Antibody substitutions against a MIP18 family-like domain

How can an antibody fit a surface where prolines and aliphatic side chains lie among acids and bases? This site on a MIP18 family-like domain-containing protein poses that problem across loops and helices. Covering nonpolar groups is generally favorable, but taking water away from a charge is costly unless a suitable partner replaces it.

Target sequence: MDKEALKEKIIAALRNVYDPEIPVNVYDLGFIYNIDISDEGKVHILMTLTVPGCPIYHIITRNVAETIKQIEGVKDVEVELTFEPRWSIDKITEEGKKKLRELGYNI

Starting antibody Fv: VH: QVQLVQSGAEVKKPGASVKVSCKAFGYTFTIGVIHWVRQAPGQGLEWVGWIIDGNGDTKYAQKFQGRVTMTRDTSISTAYMELSRLRSDDTAVYYCARLVRSLYGAFLDVWGQGTMVTVSS VL: DIQMTQSPSSVSASVGDRVTIACRASQDIRGFLNWYQQRPGKAPQLLIYAADRLHSGVPSRFSGSGSGTDFTLTINSLQPEDFATYYCQQTESEPPTFGGGTKLEIK

This is the structural model for those sequences.
């Protein structure tokens, strides 16, 4: 399989998964630390959130998994939450910062 | 305007259960998280747990594990906290509060008015 | 669990005074500290989040500072409505824990 082509599809899909309270997608918020694809089409997502004490992580990680599972060539999805390294504002993509500034964030 | 309205005061005997309600107004309940926090007379604030209102997932403080159950009814935008096997040291005001999460952390921006639960022998 | 220690436990002051309240975390919480005000017989109200950010509608006489383990709330030029109990809370990790409170009383 072409893992790089599949990875590009996964990134595109992640740009359609939104944080329920911060109206920017999880990729542009800098929540995605790593994307691994096995030869069998098993996808492992290493991701984070803004703070470790956030109770909403089950909703976000489930939405990530469900969205990626719909991509052709994906056989299974595992989403792993980490806070090492801790998320910070500098993880936000340039596009994410533009969207946040349009929404009135001082960033 | 965002508002949380709680059920009225309760008086209970030891060993009974109490169920406190918290009705939400002015925001989309199913994307929210409700925290429950209690305050014994003359004491500080003590976290009891949270519920994710959309899917019903919960987390409880270790002290209350096995005695507390948090539920919700999304059709009426209402969260519930039930505390069983009540003891006199459960006498407190019980608050519900909405969690807001931002780039700058998480905080409880709107609180219910509180529900006094009195447990007397 | 992260323990939050407030000092002093109470303070007497006059209208117009400047008051400083301290909050110390048992471990590094970066800047994830909130301050709440509770007037007698009322629910707590959010005052400051992320150590130094004023919640909407909070008077500018309130300010917060600190990072890591040591935080302060400062009230400049006390008003009659400021006589209340103040609680800090960390949200770096679960469980979110509160300080024991500082009661501000009229002298």
């Amino acid at each position: 399989m072409d893992k790089e082509a599949l990875k590009e599809k996964i990134i595109a899909a992640l740009r359609n998964v939104y944080d329920p309270e911060i109206p920017v997608n999880v990729y542009d918020l800098g929540f995605i630390y790593n994307i691994d694809i096995s030869d069998e089409g098993k996808v492992h997502i290493l991701m984070t959130l803004t703070v470790p004490g956030c109770p909403i992580y089950h909703i976000i990680t489930r939405n990530v998994a469900e969205t990626i599972k719909q991509i052709e060539g994906v056989k299974d999805v595992e989403v792993e939450l980490t806070f090492e390294p801790r998320w910070s504002i500098d993880k936000i993509t340039e596009e994410g910062k533009k969207k946040l500034r349009e929404l009135g964030y001082n960033i | 305007q965002v508002q949380l309205v709680q059920s009225g005061a309760e008086v209970k005997k030891p060993g009974a259960s109490v169920k406190v309600s918290c009705k939400a107004f002015g925001y989309t309940f199913t994307i929210g998280v409700i925290h429950w926090v209690r305050q014994a007379p003359g004491q500080g604030l003590e976290w009891v747990g949270w519920i994710i209102d959309g899917n019903g997932d919960t987390k409880y403080a270790q002290k209350f594990q096995g005695r507390v159950t948090m539920t919700r009814d999304t059709s009426i935008s209402t969260a519930y906290m039930e505390l069983s096997r009540l003891r006199s040291d459960d006498t407190a005001v019980y608050y519900c509060a909405r969690l807001v999460r931002s780039l700058y952390g998480a905080f409880l921006d709107v609180w219910g008015q509180g529900t006094m639960v009195t447990v007397s022998s | 669990d992260i323990q939050m220690t407030q000092s002093p436990s109470s303070v007497s002051a006059s209208v117009g005074d400047r008051v400083t309240i301290a909050c110390r975390a048992s471990q590094d919480i970066r800047g994830f500290l909130n301050w709440y005000q509770q007037r007698p017989g009322k629910a707590p109200q959010l005052l400051i989040y992320a150590a130094d950010r004023l919640h909407s509608g909070v008077p500018s006489r309130f300010s917060g500072s600190g990072s890591g383990t040591d935080f302060t709330l400062t009230i400049n030029s006390l008003q009659p409505e400021d006589f209340a109990t103040y609680y800090c809370q960390q949200t770096e990790s679960e469980p979110p824990t509160f300080g024991g409170g500082t009661k501000l009383e009229i002298k």

HC and LC denote the antibody's heavy and light chains, each numbered sequentially. All structures and binding outcomes here come from computation, and none from experiment. Each trial alters the reference, meaning the best design so far, and is judged against it.

Trial 1. Q: HC Gly105, in CDR-H3, only grazes target Val51. What does Gly105Arg do?
A: It is predicted to diminish binding and is not kept. The variant cannot be placed reliably on the target, so its contacts are unknown. A long, charged side chain may fit poorly beside the nonpolar valine.

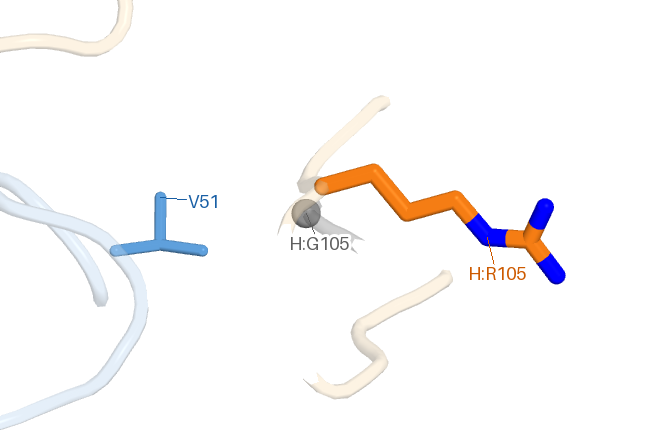
HC Gly105Arg is shown with target Val51, with the old side chain gray, the new one orange and target residues blue. Dashes in these pictures mark polar contacts in a single prediction; the text counts only contacts that most of the models share.

Trial 2. Q: HC Arg101, in CDR-H3, forms salt bridges with target Asp19 and Glu21, makes a backbone hydrogen bond with Glu21, and rests against target Cys54 and Ile56. How does Arg101Tyr fare?
A: The modelled interface deteriorates, and arginine stays. No dependable binding geometry emerges. Tyrosine offers bulk and a hydroxyl group, but presumably cannot stand in for a positive charge beside the acids.

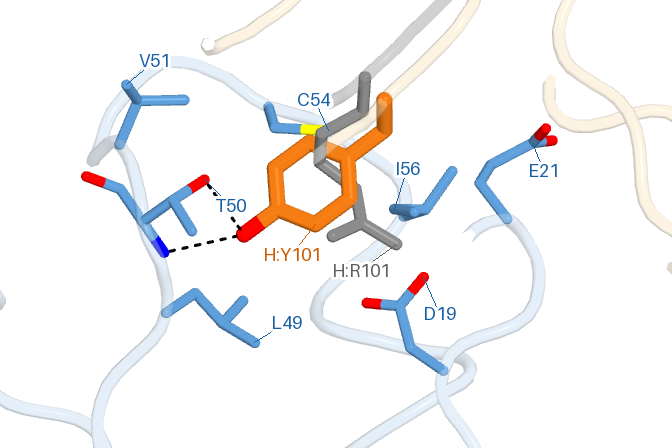
HC Arg101Tyr is shown with target residues including Asp19, Glu21, Cys54 and Ile56.

Trial 3. Q: HC Leu99, in CDR-H3, lies against target Pro55. What follows from Leu99Glu?
A: The substitution is predicted to be harmful and is dropped. The bound arrangement is uncertain, but a carboxylate would probably pay to shed water against the proline ring and find no partner there.

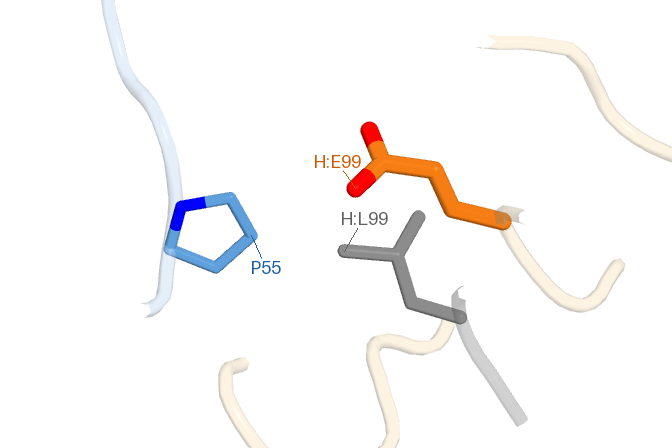
HC Leu99Glu is shown beside target Pro55.

Trial 4. Q: HC Trp50, in CDR-H2, also touches target Pro55. What is the effect of Trp50Ser?
A: The variant is inferior by the score, so the reference stands. Its contacts cannot be assigned with confidence. Aromatic rings stack well against proline, and serine is likely too small and polar to replace that surface.

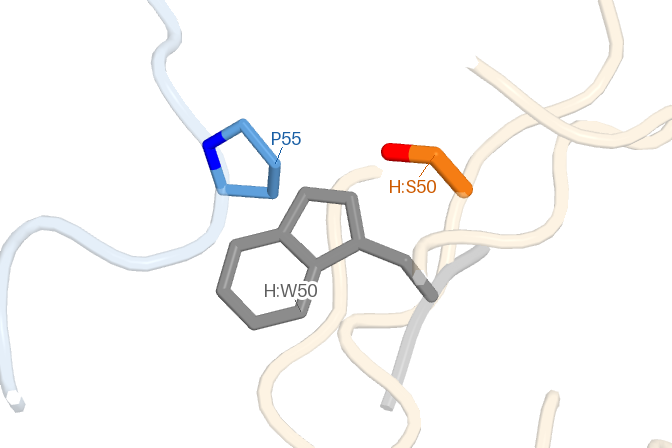
HC Trp50Ser is shown beside target Pro55.

Trial 5. Q: HC Arg101 pairs with target Asp19 and Glu21. What happens with Arg101Lys, which keeps the positive charge?
A: Lysine is predicted to diminish binding and is not adopted. No trustworthy complex results. Charge alone seems insufficient, perhaps because arginine's broad guanidinium group can engage both acids in a way that lysine's amine cannot.

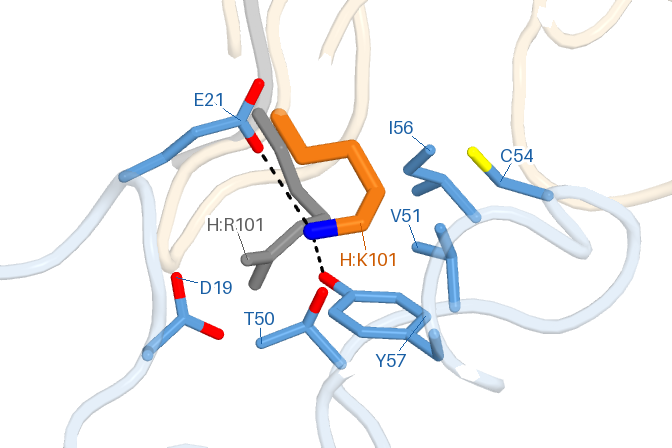
HC Arg101Lys appears with target residues including Asp19, Glu21, Cys54 and Tyr57.

Trial 6. Q: What does HC Arg101Asn do, putting a short amide where arginine meets target Asp19 and Glu21?
A: It is predicted to be harmful, leaving the reference unchanged. The antibody's placement is unresolved. Asparagine can donate hydrogen bonds, but probably lacks both the reach and the charge for these acids.

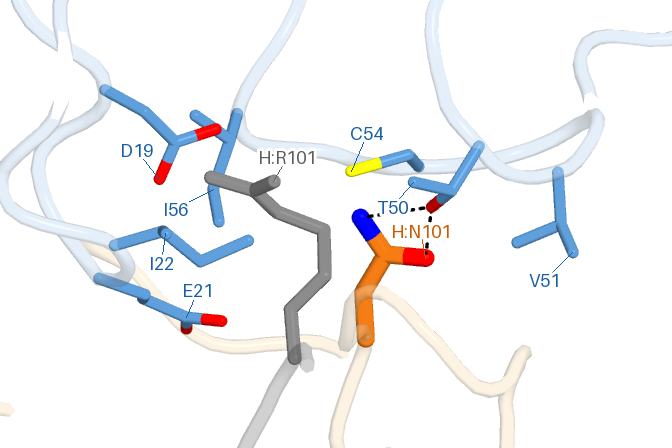
HC Arg101Asn appears with target residues including Asp19, Glu21, Ile22 and Cys54.

Trial 7. Q: How does HC Arg101Gln fare, offering a longer amide to arginine's partners, target Asp19 and Glu21?
A: By the score it is inferior, and it is set aside. The model settles on no reliable arrangement. Extra length apparently does not make a neutral amide a substitute for the salt bridges.

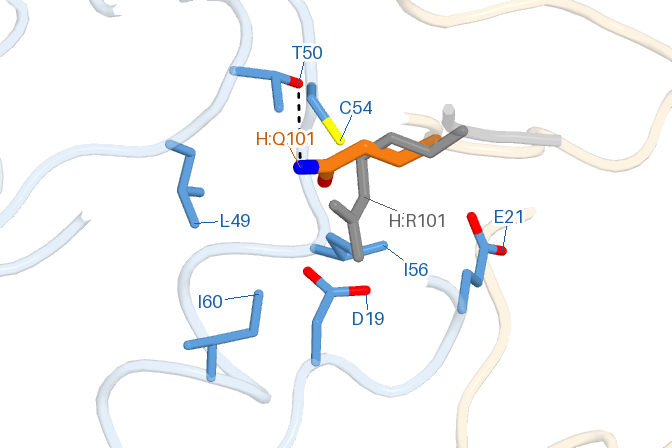
HC Arg101Gln appears with target residues including Asp19, Glu21, Ile56 and Ile60.

Trial 8. Q: Besides the acids, HC Arg101 touches target Cys54 and Ile56. What comes of the nonpolar substitution Arg101Met?
A: The modelled interface deteriorates, and methionine is not kept. Its contacts remain uncertain. It could mimic arginine's hydrocarbon stem, but would likely leave the acids without a partner.

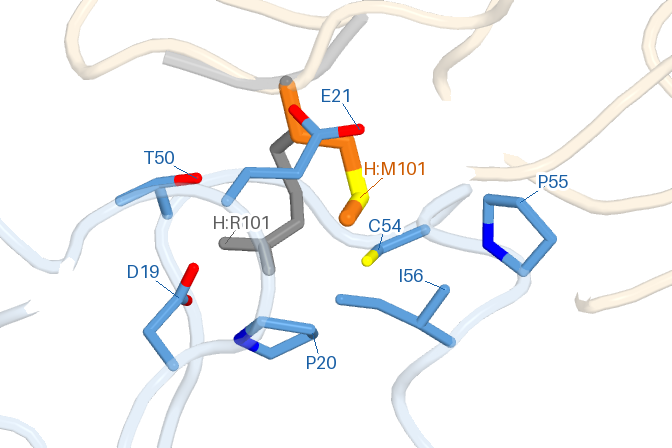
HC Arg101Met appears with target residues including Asp19, Glu21, Cys54 and Ile56.

Trial 9. Q: HC Arg101 spans the target's acids and its Cys54 and Ile56. What does the branched side chain of Arg101Ile do there?
A: It is predicted to diminish binding, so arginine remains. No credible bound structure is available. Like the other replacements, isoleucine lacks the guanidinium group, the simplest explanation for their shared outcome.

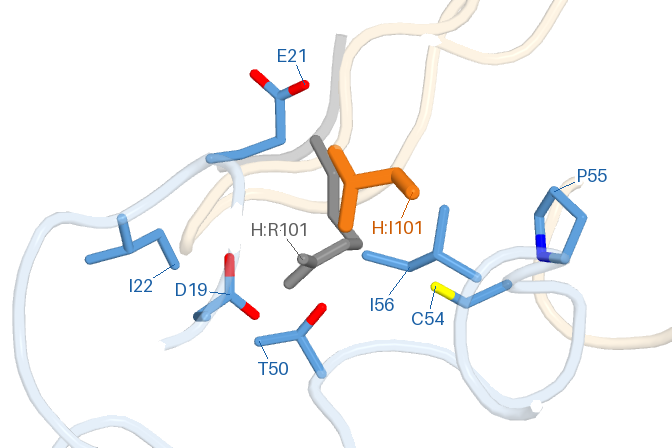
HC Arg101Ile appears with target residues including Asp19, Glu21, Cys54 and Pro55.

Trial 10. Q: HC Val100, in CDR-H3, makes only glancing contact with target Glu21. What does Val100Tyr change?
A: It is predicted to be harmless but brings no clear gain, and valine stays. Tyrosine finds no lasting target contact, and HC Arg101 loses its backbone hydrogen bond with Glu21. The side chain at position 100 seems to contribute little.

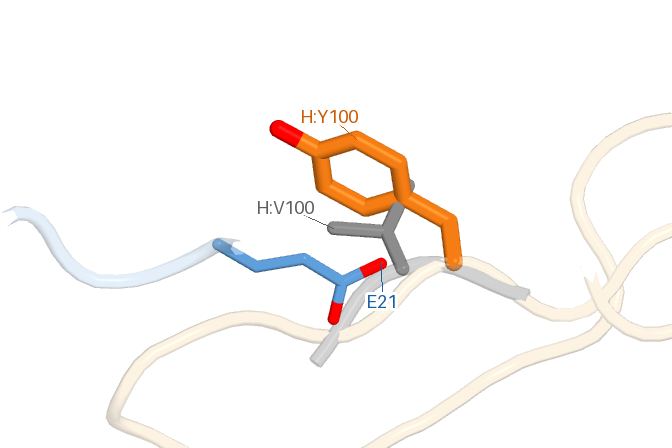
HC Val100Tyr is shown with target Glu21.

Trial 11. Q: HC Val33, in CDR-H1, sits against target Pro55. How does Val33Asp compare?
A: This variant is inferior by the score and is discarded. Its position on the target is unclear. Aspartate is close to valine in size, so the likely problem is a charge in the nonpolar lining around the proline.

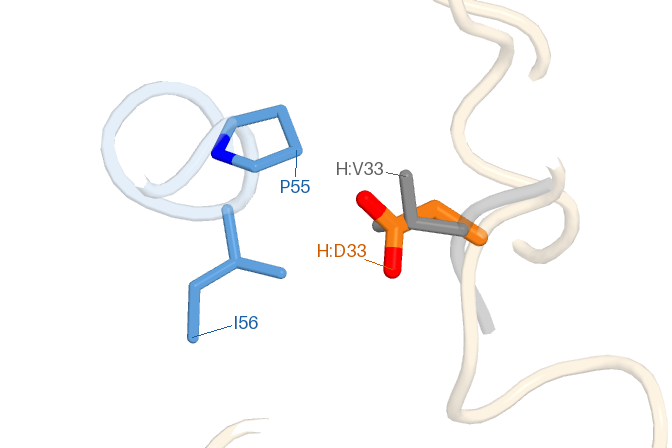
HC Val33Asp is shown with target Pro55 and Ile56.

Trial 12. Q: HC Gly54, in CDR-H2, has no persistent contact with the target. What follows from Gly54Gln?
A: It is predicted to boost binding, and the variant becomes the reference. Glutamine lies against target Ile59, in a helix, while HC Arg101 loses its backbone hydrogen bond with target Glu21. Glutamine's methylene groups plausibly cover nonpolar surface that glycine cannot reach.

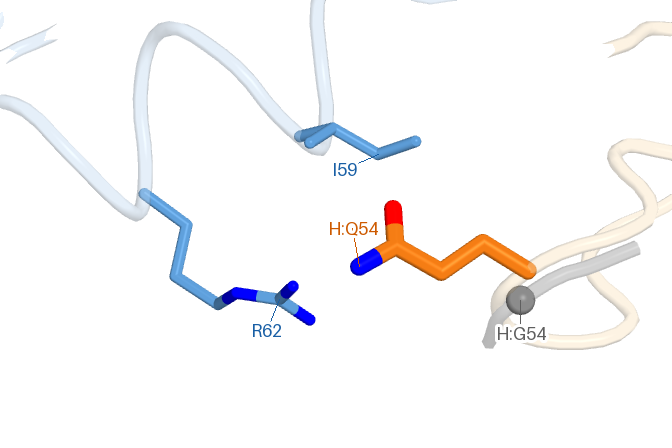
HC Gly54Gln is shown with target Ile59 and Arg62.

Trial 13. Q: HC Leu99 still rests on target Pro55. What is the effect of Leu99Asn?
A: The modelled interface deteriorates sharply, and leucine is retained. The new contacts cannot be established. Since neutral asparagine and charged glutamate both fall short, losing leucine's nonpolar surface is a likely common cause.

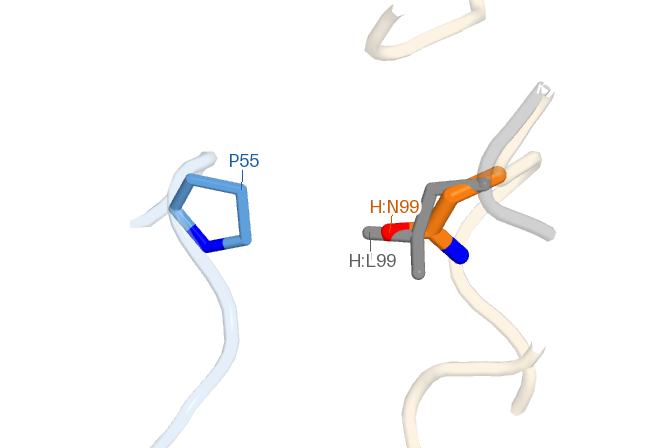
HC Leu99Asn is laid onto the earlier design's pose, beside target Pro55.

Trial 14. Q: LC Glu92, in CDR-L3, forms a salt bridge with target Arg86. What does Glu92Tyr do?
A: Predicted binding is about the same, so the reference stands. The salt bridge goes, the tyrosine and LC Phe32 meet target Pro52, and HC Arg101 regains its backbone hydrogen bond with target Glu21. These gains may roughly offset the lost charge pair.

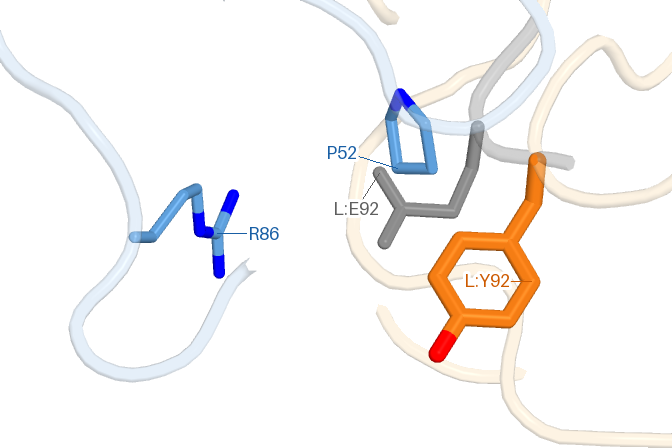
LC Glu92Tyr is shown with target Pro52 and Arg86.

Trial 15. Q: With HC Gln54 in place, HC Arg101 bridges target Asp19 and Glu21 and touches target Cys54. How does Arg101Ile fare in this background?
A: It is predicted to be very harmful and is not kept. Again the complex cannot be modelled with confidence. The added CDR-H2 contact apparently cannot make up for the missing salt bridges.

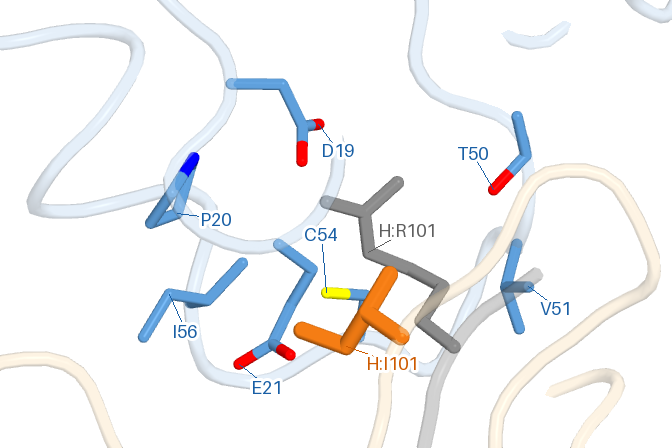
HC Arg101Ile appears with target residues including Asp19, Glu21, Val51 and Cys54.

Trial 16. Q: LC Pro95, in CDR-L3, makes no consistent target contact. What comes of Pro95Asn?
A: The modelled interface improves, and the substitution joins the reference. Asparagine makes no consistent contact either, but other residues shift. HC Asp57 gains a salt bridge with target Arg62, HC Leu99 meets target Cys54, and HC Arg101 meets target Val51. Meanwhile HC Leu103 leaves target Ile22, and LC Glu92 loses its bridge to target Arg86. Removing proline may let the loop settle differently, though the contacts do not establish a cause.

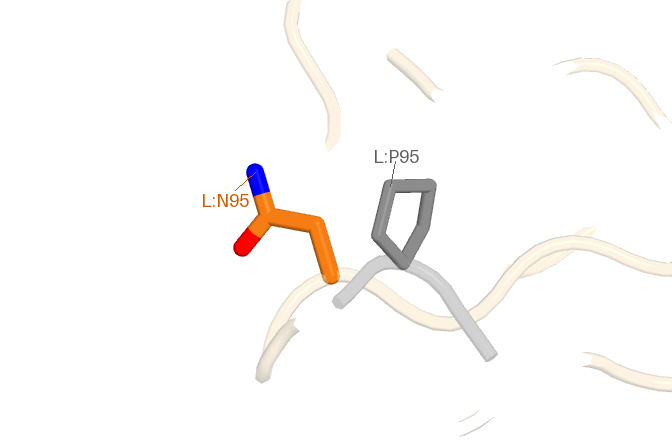
LC Pro95Asn is shown with no target residue near enough to draw.

Trial 17. Q: HC Val100 just brushes target Glu21. What does Val100Ile change?
A: The variant is roughly level by the score and is not carried forward. Isoleucine makes the same marginal contact. Together with the tyrosine result, this suggests that the position accepts larger side chains without profiting from them.

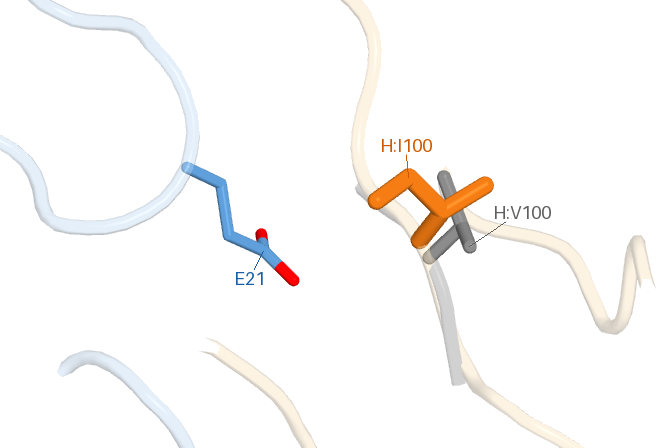
HC Val100Ile is shown with target Glu21.

Trial 18. Q: HC Gly32, in CDR-H1, has no sustained contact with the target. How does Gly32Tyr compare?
A: It is predicted to be helpful and enters the reference. Tyrosine and neighboring HC Ile31 both come against target Glu21, and LC Thr91 gains a hydrogen bond from main chain to main chain with target Gly53. The ring may cover the glutamate's hydrocarbon stem and help seat the antibody.

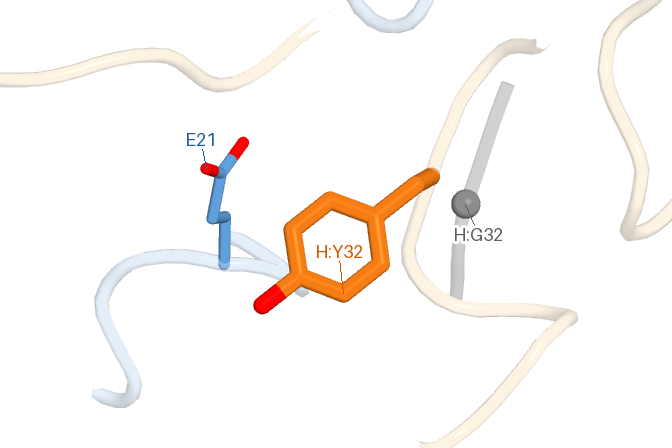
HC Gly32Tyr is shown with target Glu21.

The best design carries HC Gly32Tyr/Gly54Gln and LC Pro95Asn. It is far superior to the start by the score, and its interface is predicted with confidence.

Final antibody Fv: VH: QVQLVQSGAEVKKPGASVKVSCKAFGYTFTIYVIHWVRQAPGQGLEWVGWIIDQNGDTKYAQKFQGRVTMTRDTSISTAYMELSRLRSDDTAVYYCARLVRSLYGAFLDVWGQGTMVTVSS VL: DIQMTQSPSSVSASVGDRVTIACRASQDIRGFLNWYQQRPGKAPQLLIYAADRLHSGVPSRFSGSGSGTDFTLTINSLQPEDFATYYCQQTESENPTFGGGTKLEIK

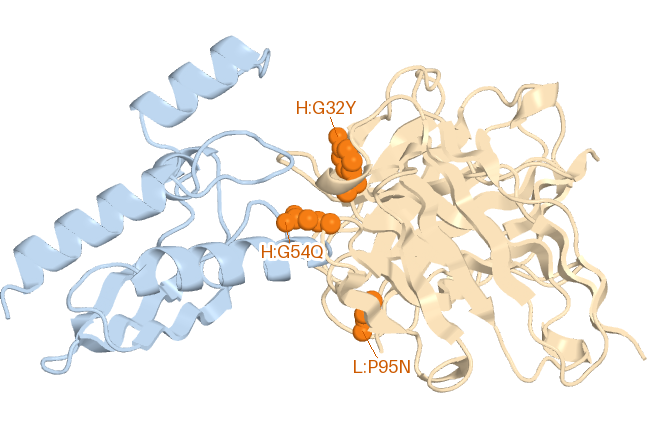
The whole final complex is shown with the target pale blue, the antibody pale orange and the side chains that differ from the start as orange spheres.

What does this target want from a binder? The predictions favor arginine at HC 101, paired with target Asp19 and Glu21; no replacement tried matches it, even lysine. They also favor a nonpolar lining around target Cys54 and Pro55, supplied by HC Val33, Trp50 and Leu99. HC Ile52 adds to that lining, while HC Leu103 and Tyr104 touch target Tyr105 and Ile89, respectively, though no trial tests these contacts.

Around this core, the predictions favor tyrosine at HC 32 against target Glu21, glutamine at HC 54 against target Ile59, and asparagine at LC 95, which seems to act indirectly. HC 100 and LC 92 tolerate the substitutions tried, and the salt bridge to target Arg86 appears dispensable. They argue against replacing HC Arg101, putting acidic or small polar side chains in the lining around target Pro55, or introducing arginine at HC 105.